User: How does this starting nanobody sit on its target, an anti-sigma factor antagonist from Synechococcales?

Target: MDLSVLSESHTNYWLVTLKGDIDTKTAPSLLDALTKIDLSILSELRIDMAAVGFLSSAGLRAFVFAKQKMPFESRLILIGTNAEIADVINKTGLTQAITLVADHESIQ

Starting design: QVQLVESGGGSVQAGGSLRLSCAASGVTLSNYNIGWFRQAPGKQREFVAAIKSIDGRIYYADSVKGRFTITRDNAKNTMYLQMDSLKPEDTAVYYCNALKFTPDAFLLTYWGQGTQVTVSS

Predicted starting complex, target first:
Amino acid sequence: MDLSVLSESHTNYWLVTLKGDIDTKTAPSLLDALTKIDLSILSELRIDMAAVGFLSSAGLRAFVFAKQKMPFESRLILIGTNAEIADVINKTGLTQAITLVADHESIQ
Amino acid sequence: QVQLVESGGGSVQAGGSLRLSCAASGVTLSNYNIGWFRQAPGKQREFVAAIKSIDGRIYYADSVKGRFTITRDNAKNTMYLQMDSLKPEDTAVYYCNALKFTPDAFLLTYWGQGTQVTVSS
Repeated sequence: MDLSVLSESHTNYWLVTLKGDIDTKTAPSLLDALTKIDLSILSELRIDMAAVGFLSSAGLRAFVFAKQKMPFESRLILIGTNAEIADVINKTGLTQAITLVADHESIQ
Repeated sequence: QVQLVESGGGSVQAGGSLRLSCAASGVTLSNYNIGWFRQAPGKQREFVAAIKSIDGRIYYADSVKGRFTITRDNAKNTMYLQMDSLKPEDTAVYYCNALKFTPDAFLLTYWGQGTQVTVSS
């Protein structure tokens, strides 16, 4: 199995922890997990990316899907992205809509 | 070319009202998430109000709920911000914004040039 997806509800946020690669074969599993969350009422979604080595365009579109379903002033936070993934997110302009942080403790 | 043009700013005493307009050309506003943001001197730009394109839901910052009303006129391709019960804390440059995600996951965003709102006590 190329991608592990763990979804957890917390008091003030929802946490999705990912392990492995997010590619064309695994992105549907990520999207499926995201569609099971009631995103339309969620103020904060955290995606732990510390154990993710690769993010395809299909995976990026899954994050865009989630952000589009969330309330306008909500936060979608990616935690611990590697440098290559962070670079892609910056170059697409998505940092205007998605928050990148180094670790869970950096979240304000 | 895409252009968002704000108007309706000005000076008013506390408790007064202003109505801002944002006229768009080069885009159809109903296809975009549209909204108002503001920036006071020395502060970060902050969210005020928005209408989401996908479902038309309207969102307000807590600081303006009950006092401000965002609307859209699709026939005029214009959005509005009615500002009532204005406070000195509402003093800022107000910007209209239109944004959407493309099918290939890029963010398209457009900003107006801003209109000054000044509320004196």

Advisor: All structures and binding effects here come from computation, not experiment. Residues are numbered sequentially along each chain, without an antibody numbering scheme.

The binder's framework residues Phe37 and Phe47 and CDR2 residues Ala50, Lys52 and Tyr59 gather around Phe72 in a target loop. Lys52 also hydrogen-bonds to the target backbone at Gln68 and Met70.

CDR3 covers a helical patch. Its Phe101 lies against the target's Val64, Gln68, Leu94 and Ala97, its Ala105 meets Leu60, and its Phe106 rests on Thr92. The binder's Leu107 forms a backbone-to-backbone hydrogen bond with that threonine.

User: Does the CDR3 variant Pro103→Lys bind more tightly than the starting design?

Advisor: No, it is predicted to bind less tightly. The proline only grazes the target's Arg61, and with lysine no reliable binding pose emerges. Proline may help shape the loop, or a positive charge may be unwelcome near arginine.

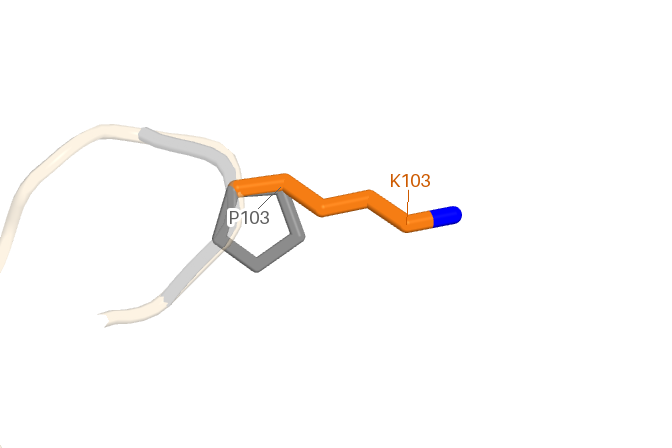
Pro103→Lys, with no target residue near enough to draw; close-ups show old side chains in gray, new ones in orange and target residues in blue. Dashes in these pictures mark polar contacts in a single prediction; the text goes by what most predictions agree on, which may be fewer bonds.

User: Would Ala105→Met, also in CDR3, be a gain or a loss?

Advisor: A predicted loss. Alanine sits against the target's Leu60, whereas the methionine variant cannot be placed with confidence. Both are hydrophobic, so the longer side chain may simply lack room.

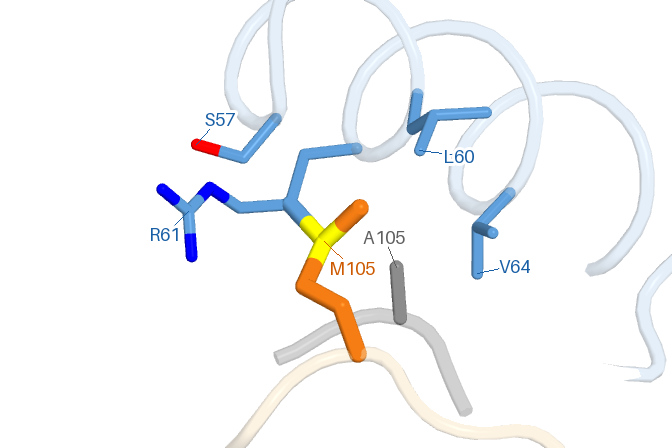
Ala105→Met with the target's Ser57, Leu60, Arg61 and Val64.

User: Does Ala50→Gly in CDR2 weaken binding?

Advisor: No, it greatly strengthens predicted binding, and this becomes the working design. Alanine presses on the target's Phe72, which glycine hardly reaches. The binder's Lys52 gains contact with the target's Pro71, and its Ile54 with Gln68 and Lys69. Meanwhile, its Phe37 leaves Phe72, and the hydrogen bonds from Lys52 to Gln68 and Leu107 to Thr92 disappear. Removing the methyl group perhaps lets the target loop settle more comfortably against CDR2.

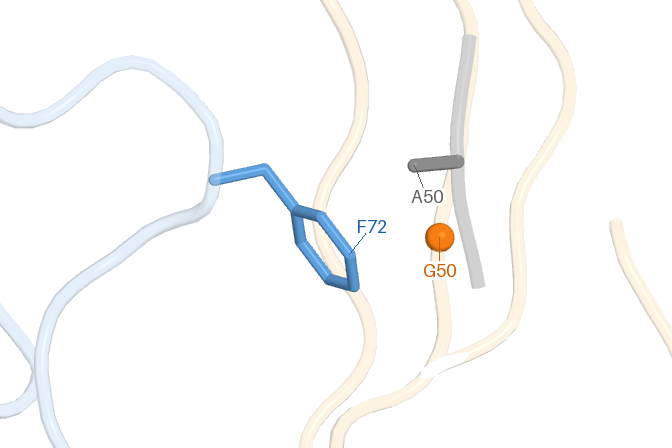
Ala50→Gly beside the target's Phe72.

User: True or false: Ile54→Leu in CDR2 would boost affinity.

Advisor: False; predicted affinity goes down. Isoleucine touches the target's Gln68 and Lys69, while leucine keeps only Lys69. Despite new contacts elsewhere, the binder also loses its Asp55 salt bridge to Lys69 and its Arg57 hydrogen bond to the target's Ser40. The two side chains are equal in size, so shape seems to matter.

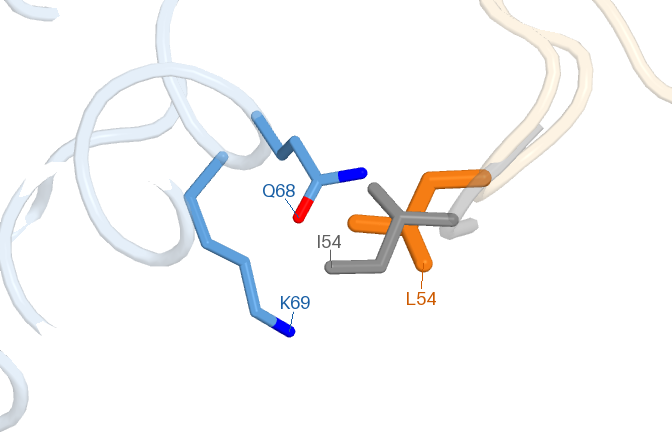
Ile54→Leu with the target's Gln68 and Lys69.

User: Is Leu107→Thr in CDR3 a gain-of-affinity substitution?

Advisor: No, it reduces modelled affinity. Leucine lies against the target's Gln96; threonine instead hydrogen-bonds to the backbone at Thr92 and Gly93. Across the interface, the binder's Ile54 and Asp55 both lose the target's Lys69. The added hydrogen bonds apparently do not repay the lost packing and salt bridge.

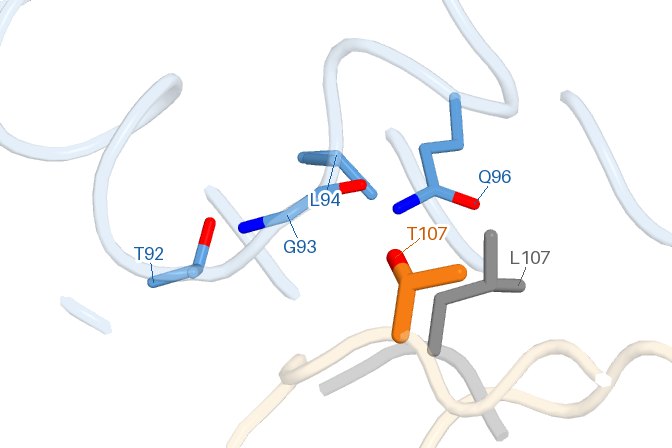
Leu107→Thr with the target's Thr92, Gly93, Leu94 and Gln96.

User: Does the CDR2 variant Tyr59→Val bind more tightly than the working design?

Advisor: No, far less tightly, by prediction. Tyrosine covers the target's Pro71 and Phe72 and hydrogen-bonds to the Ser40 backbone. Valine leaves the complex without a dependable pose, possibly because it is too short to reach that loop.

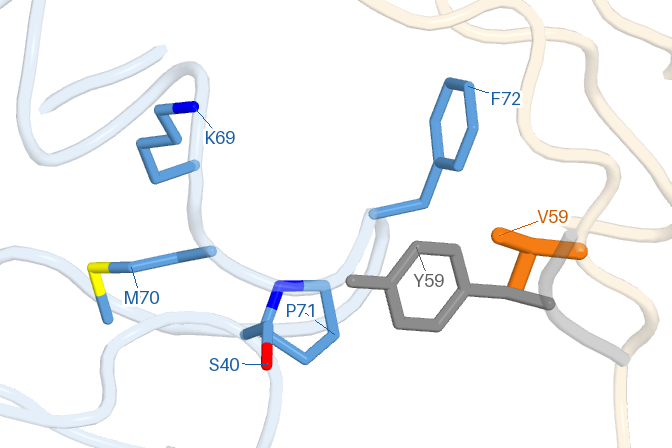
Tyr59→Val with the target's Ser40, Lys69, Met70, Pro71 and Phe72.

User: Would Arg57→Leu in CDR2 be a gain or a loss?

Advisor: A large computed loss. Arginine leans on the target's Ser40 and hydrogen-bonds to it, while leucine finds no lasting partner. The binder's Ile54 and Asp55 also let go of the target's Lys69. This spot seems to call for a long, polar side chain.

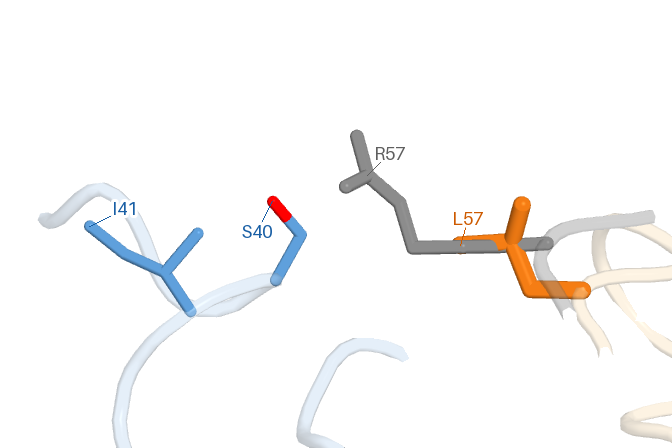
Arg57→Leu near the target's Ser40 and Ile41.

User: Does Phe101→Asn in CDR3 weaken binding?

Advisor: Yes, the prediction is much weaker binding. The ring spans the target's Val64, Gln68, Leu94 and Ala97, and with asparagine no convincing pose is found. A small polar amide is probably poor cover for this largely hydrophobic patch.

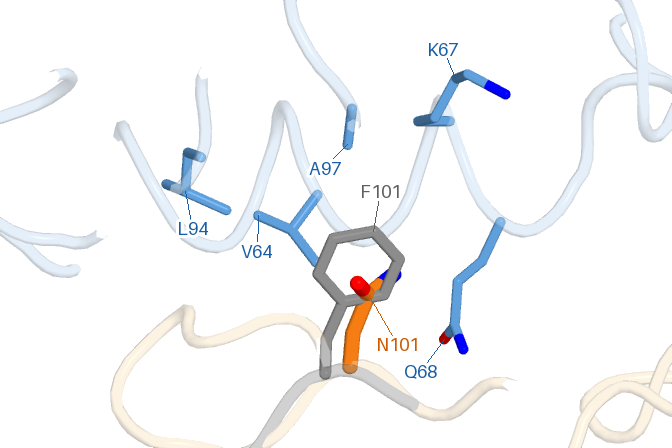
Phe101→Asn with the target's Val64, Lys67, Gln68, Leu94 and Ala97.

User: True or false: Lys52→Val in CDR2 would boost affinity.

Advisor: False; expected affinity drops sharply. Lysine runs alongside the target's Pro71 and Phe72 and hydrogen-bonds to the Met70 backbone. The valine variant has no trustworthy pose, plausibly because it lacks both the reach and the amino group.

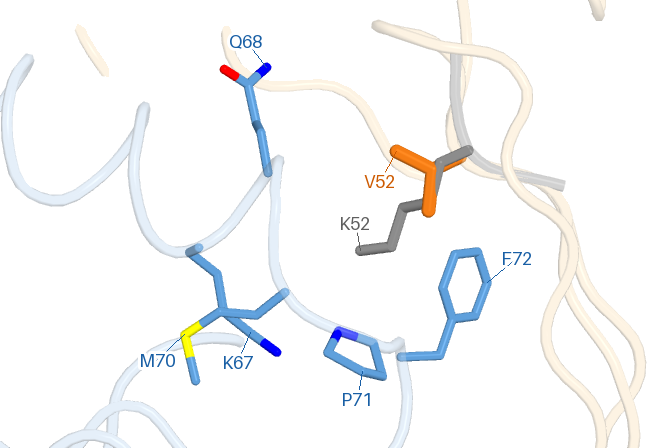
Lys52→Val with the target's Lys67, Gln68, Met70, Pro71 and Phe72.

User: Is Phe101→Ile a gain-of-affinity substitution?

Advisor: No, it greatly reduces predicted affinity. Isoleucine keeps the target's Val64, Gln68 and Leu94 but misses Ala97. Together with the asparagine round, this suggests that hydrophobicity alone is insufficient and the ring's broad, flat shape matters.

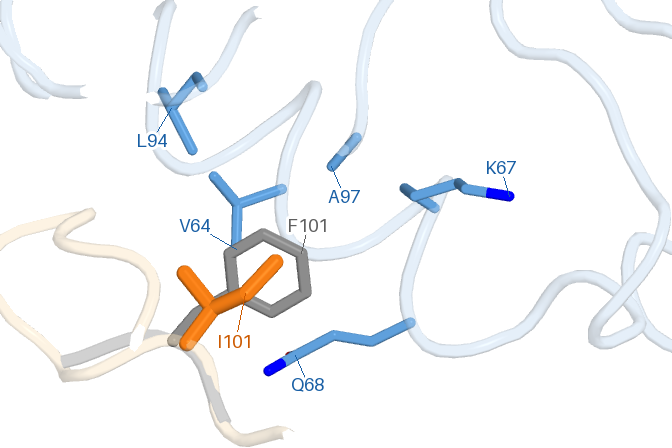
Phe101→Ile with the target's Val64, Lys67, Gln68, Leu94 and Ala97.

User: Does the Ile54→Glu variant bind more tightly than the working design?

Advisor: No, less tightly in the model. Glutamate forms a salt bridge with the target's Lys69 but gives up isoleucine's contact with Gln68. The binder's Asp55 loses its own bridge to Lys69, so the change may amount to swapping charge partners at the cost of packing.

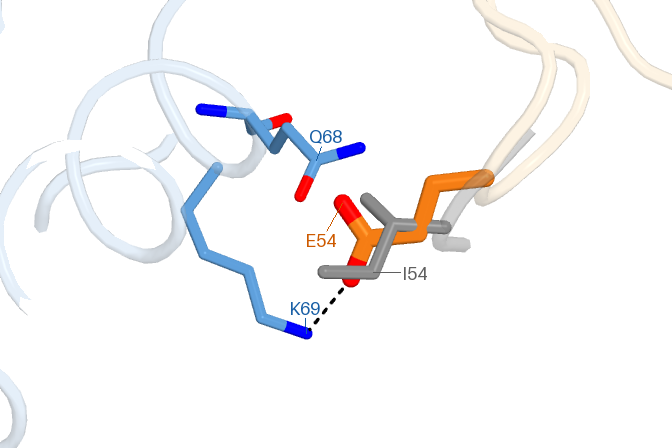
Ile54→Glu with the target's Gln68 and Lys69.

User: Would Tyr59→Glu be a gain or a loss?

Advisor: A predicted gain, making this the working design. Glutamate keeps tyrosine's packing on the target's Pro71 and Phe72, and hydrogen-bonds to the backbone of Phe72 instead of Ser40. Unlike valine, it seems long enough to reach the loop, and its carboxylate suits a backbone NH.

The binder's Lys52 and Leu107 regain their bonds to the target's Gln68 and Thr92. Its Arg57 switches its hydrogen bond from Ser40 to the Lys69 backbone, while its Asp55 salt bridge is lost.

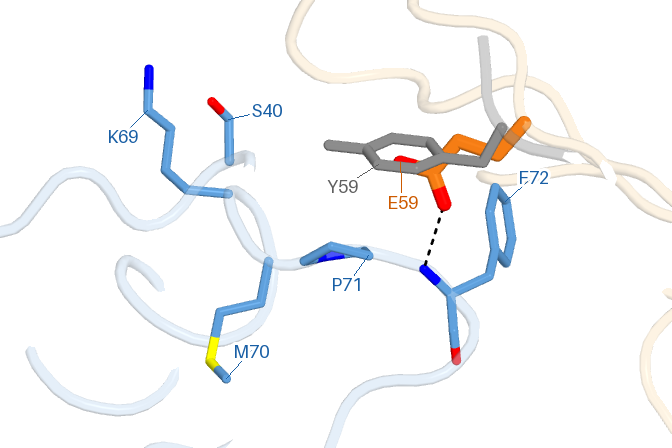
Tyr59→Glu with the target's Ser40, Lys69, Met70, Pro71 and Phe72.

User: Does Glu59→Thr weaken binding?

Advisor: Yes, modelled binding weakens a great deal. Threonine merely brushes the target's Phe72, losing glutamate's hydrogen bond and its contact with Pro71. The binder's Ile54 and Arg57 also lose their hold on the target's Lys69. As with valine, a short, branched side chain appears unable to span the gap.

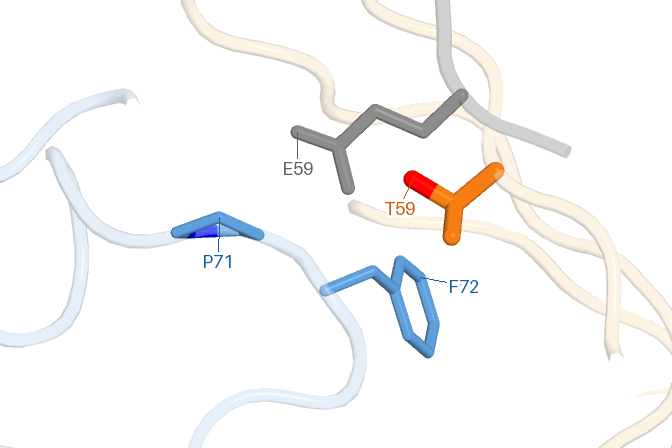
Glu59→Thr with the target's Pro71 and Phe72.

User: True or false: Phe106→His in CDR3 would boost affinity.

Advisor: False; computed affinity stays about level. Either ring rests on the target's Thr92, so this contact seems to tolerate extra polarity. The working design keeps phenylalanine.

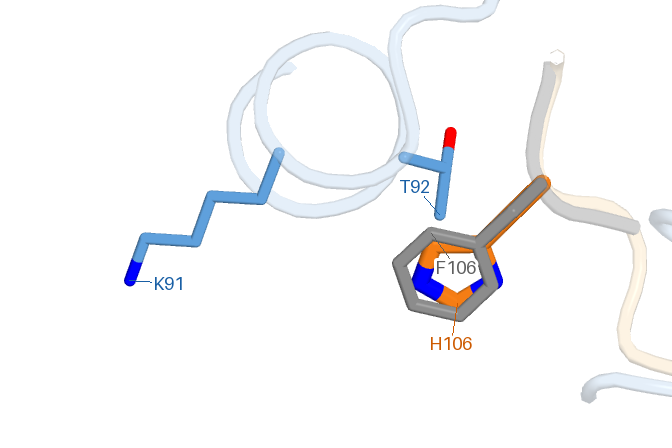
Phe106→His with the target's Lys91 and Thr92.

User: Is Ile54→Asp a gain-of-affinity substitution?

Advisor: Yes, predicted affinity improves, and the working design takes it on. Isoleucine only packs against the target's Gln68 and Lys69. Aspartate stays against Gln68, hydrogen-bonds to it and forms a salt bridge with Lys69. The binder's Asn33, in CDR1, also gains a hydrogen bond to Gln68.

Glutamate, tried on an earlier working design, offers the same charge but misses Gln68. Aspartate's shorter length probably lets it engage both partners.

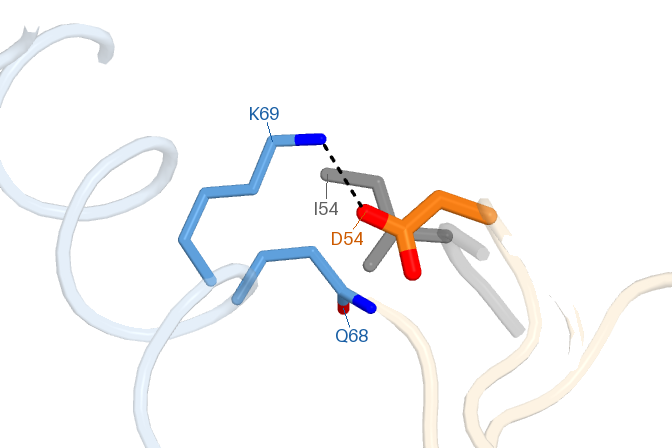
Ile54→Asp with the target's Gln68 and Lys69.

User: Does the Asp54→Ser variant bind more tightly than the working design?

Advisor: No, it is expected to bind far less tightly. Serine scarcely contacts the target's Gln68 and has no charge to pair with Lys69. The binder's Asn33 loses its bond to Gln68 too. Being small and polar is apparently not enough to sustain this network.

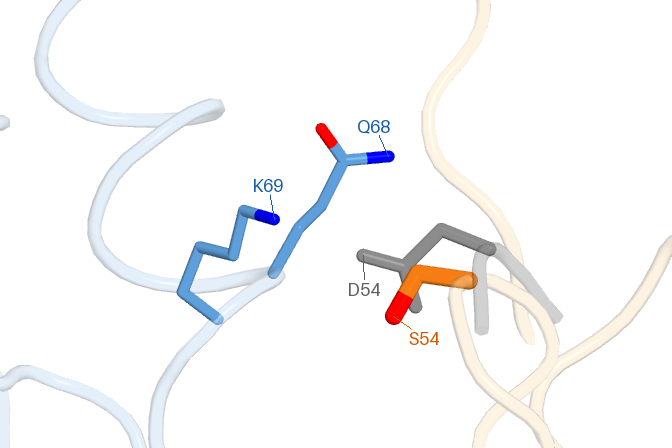
Asp54→Ser with the target's Gln68 and Lys69.

User: Would Phe106→Tyr be a gain or a loss?

Advisor: Neither; predicted binding is about the same, and phenylalanine stays. Tyrosine lies on the target's Thr92 as phenylalanine does, and its hydroxyl picks up no new partner.

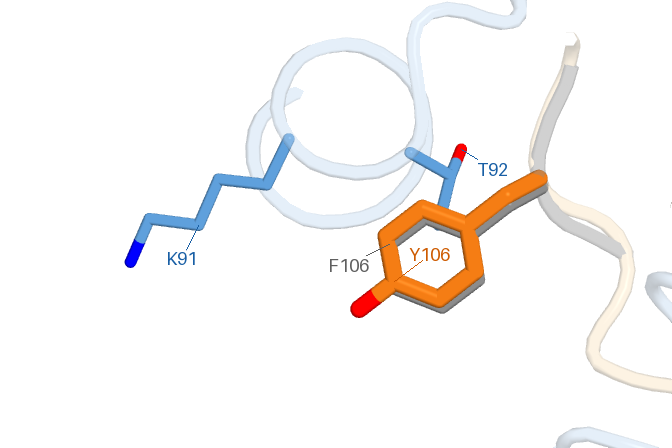
Phe106→Tyr with the target's Lys91 and Thr92.

User: Does Ser53→Thr in CDR2 weaken binding?

Advisor: Yes, according to the prediction. Serine just skims the target's Gln68, and threonine makes no consistent contact. The binder's neighboring Asp54 loses its hydrogen bond to Gln68, so the extra methyl group may nudge the loop out of position.

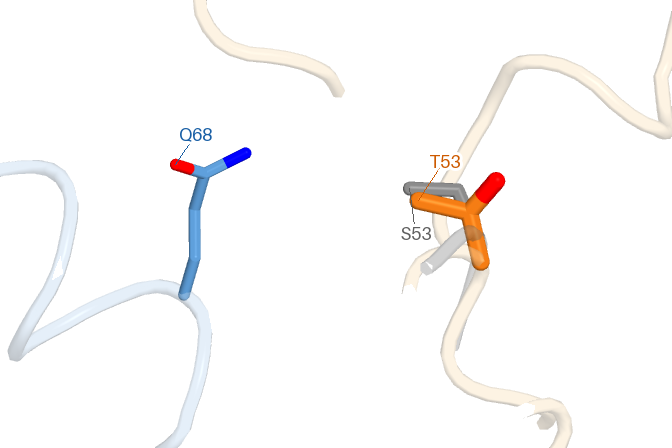
Ser53→Thr near the target's Gln68.

User: Which design comes out best overall?

Advisor: The one carrying Ala50→Gly + Ile54→Asp + Tyr59→Glu, all in CDR2. Its interface is modelled with confidence, and it is predicted to bind far better than the starting design.

Final design: QVQLVESGGGSVQAGGSLRLSCAASGVTLSNYNIGWFRQAPGKQREFVAGIKSDDGRIEYADSVKGRFTITRDNAKNTMYLQMDSLKPEDTAVYYCNALKFTPDAFLLTYWGQGTQVTVSS

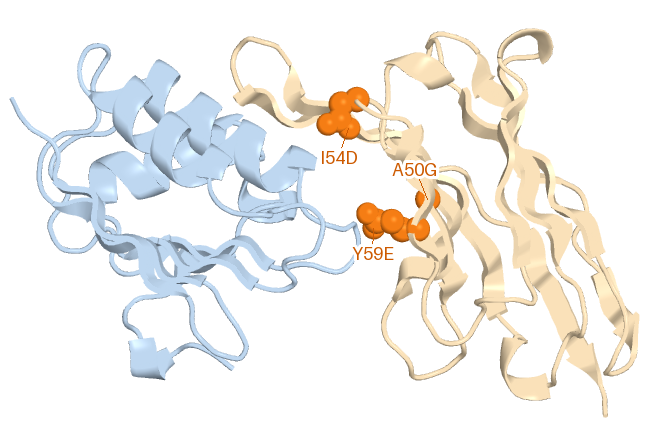
The whole final complex, with the target in pale blue, the binder in pale orange and side chains that differ from the start as orange spheres.

User: What does this target want from a binder?

Advisor: Around the target's Pro71 and Phe72, the predictions favor room at binder position 50, best given by glycine, and long side chains that both pack and hydrogen-bond to backbone, as Lys52 and Glu59 do. The binder's Phe47 completes that contact. At the target's Gln68 and Lys69, they favor a short acidic side chain, Asp54, accompanied by the binder's Asn33 and the long, polar Arg57.

On the helical patch around the target's Val64, Leu94 and Ala97, they favor a broad aromatic ring at binder position 101, with Pro103, a small Ala105 and Leu107 retained. Binder position 106 accepts any of the rings tried.

In the binder, they disfavor short, branched residues at 52 and 59, threonine at 53 or 107, leucine at 57, lysine at 103, bulk at 105 and smaller replacements for Phe101. At 54, the residues to avoid are those that lose their grip on the target's Gln68, even if they gain a salt bridge.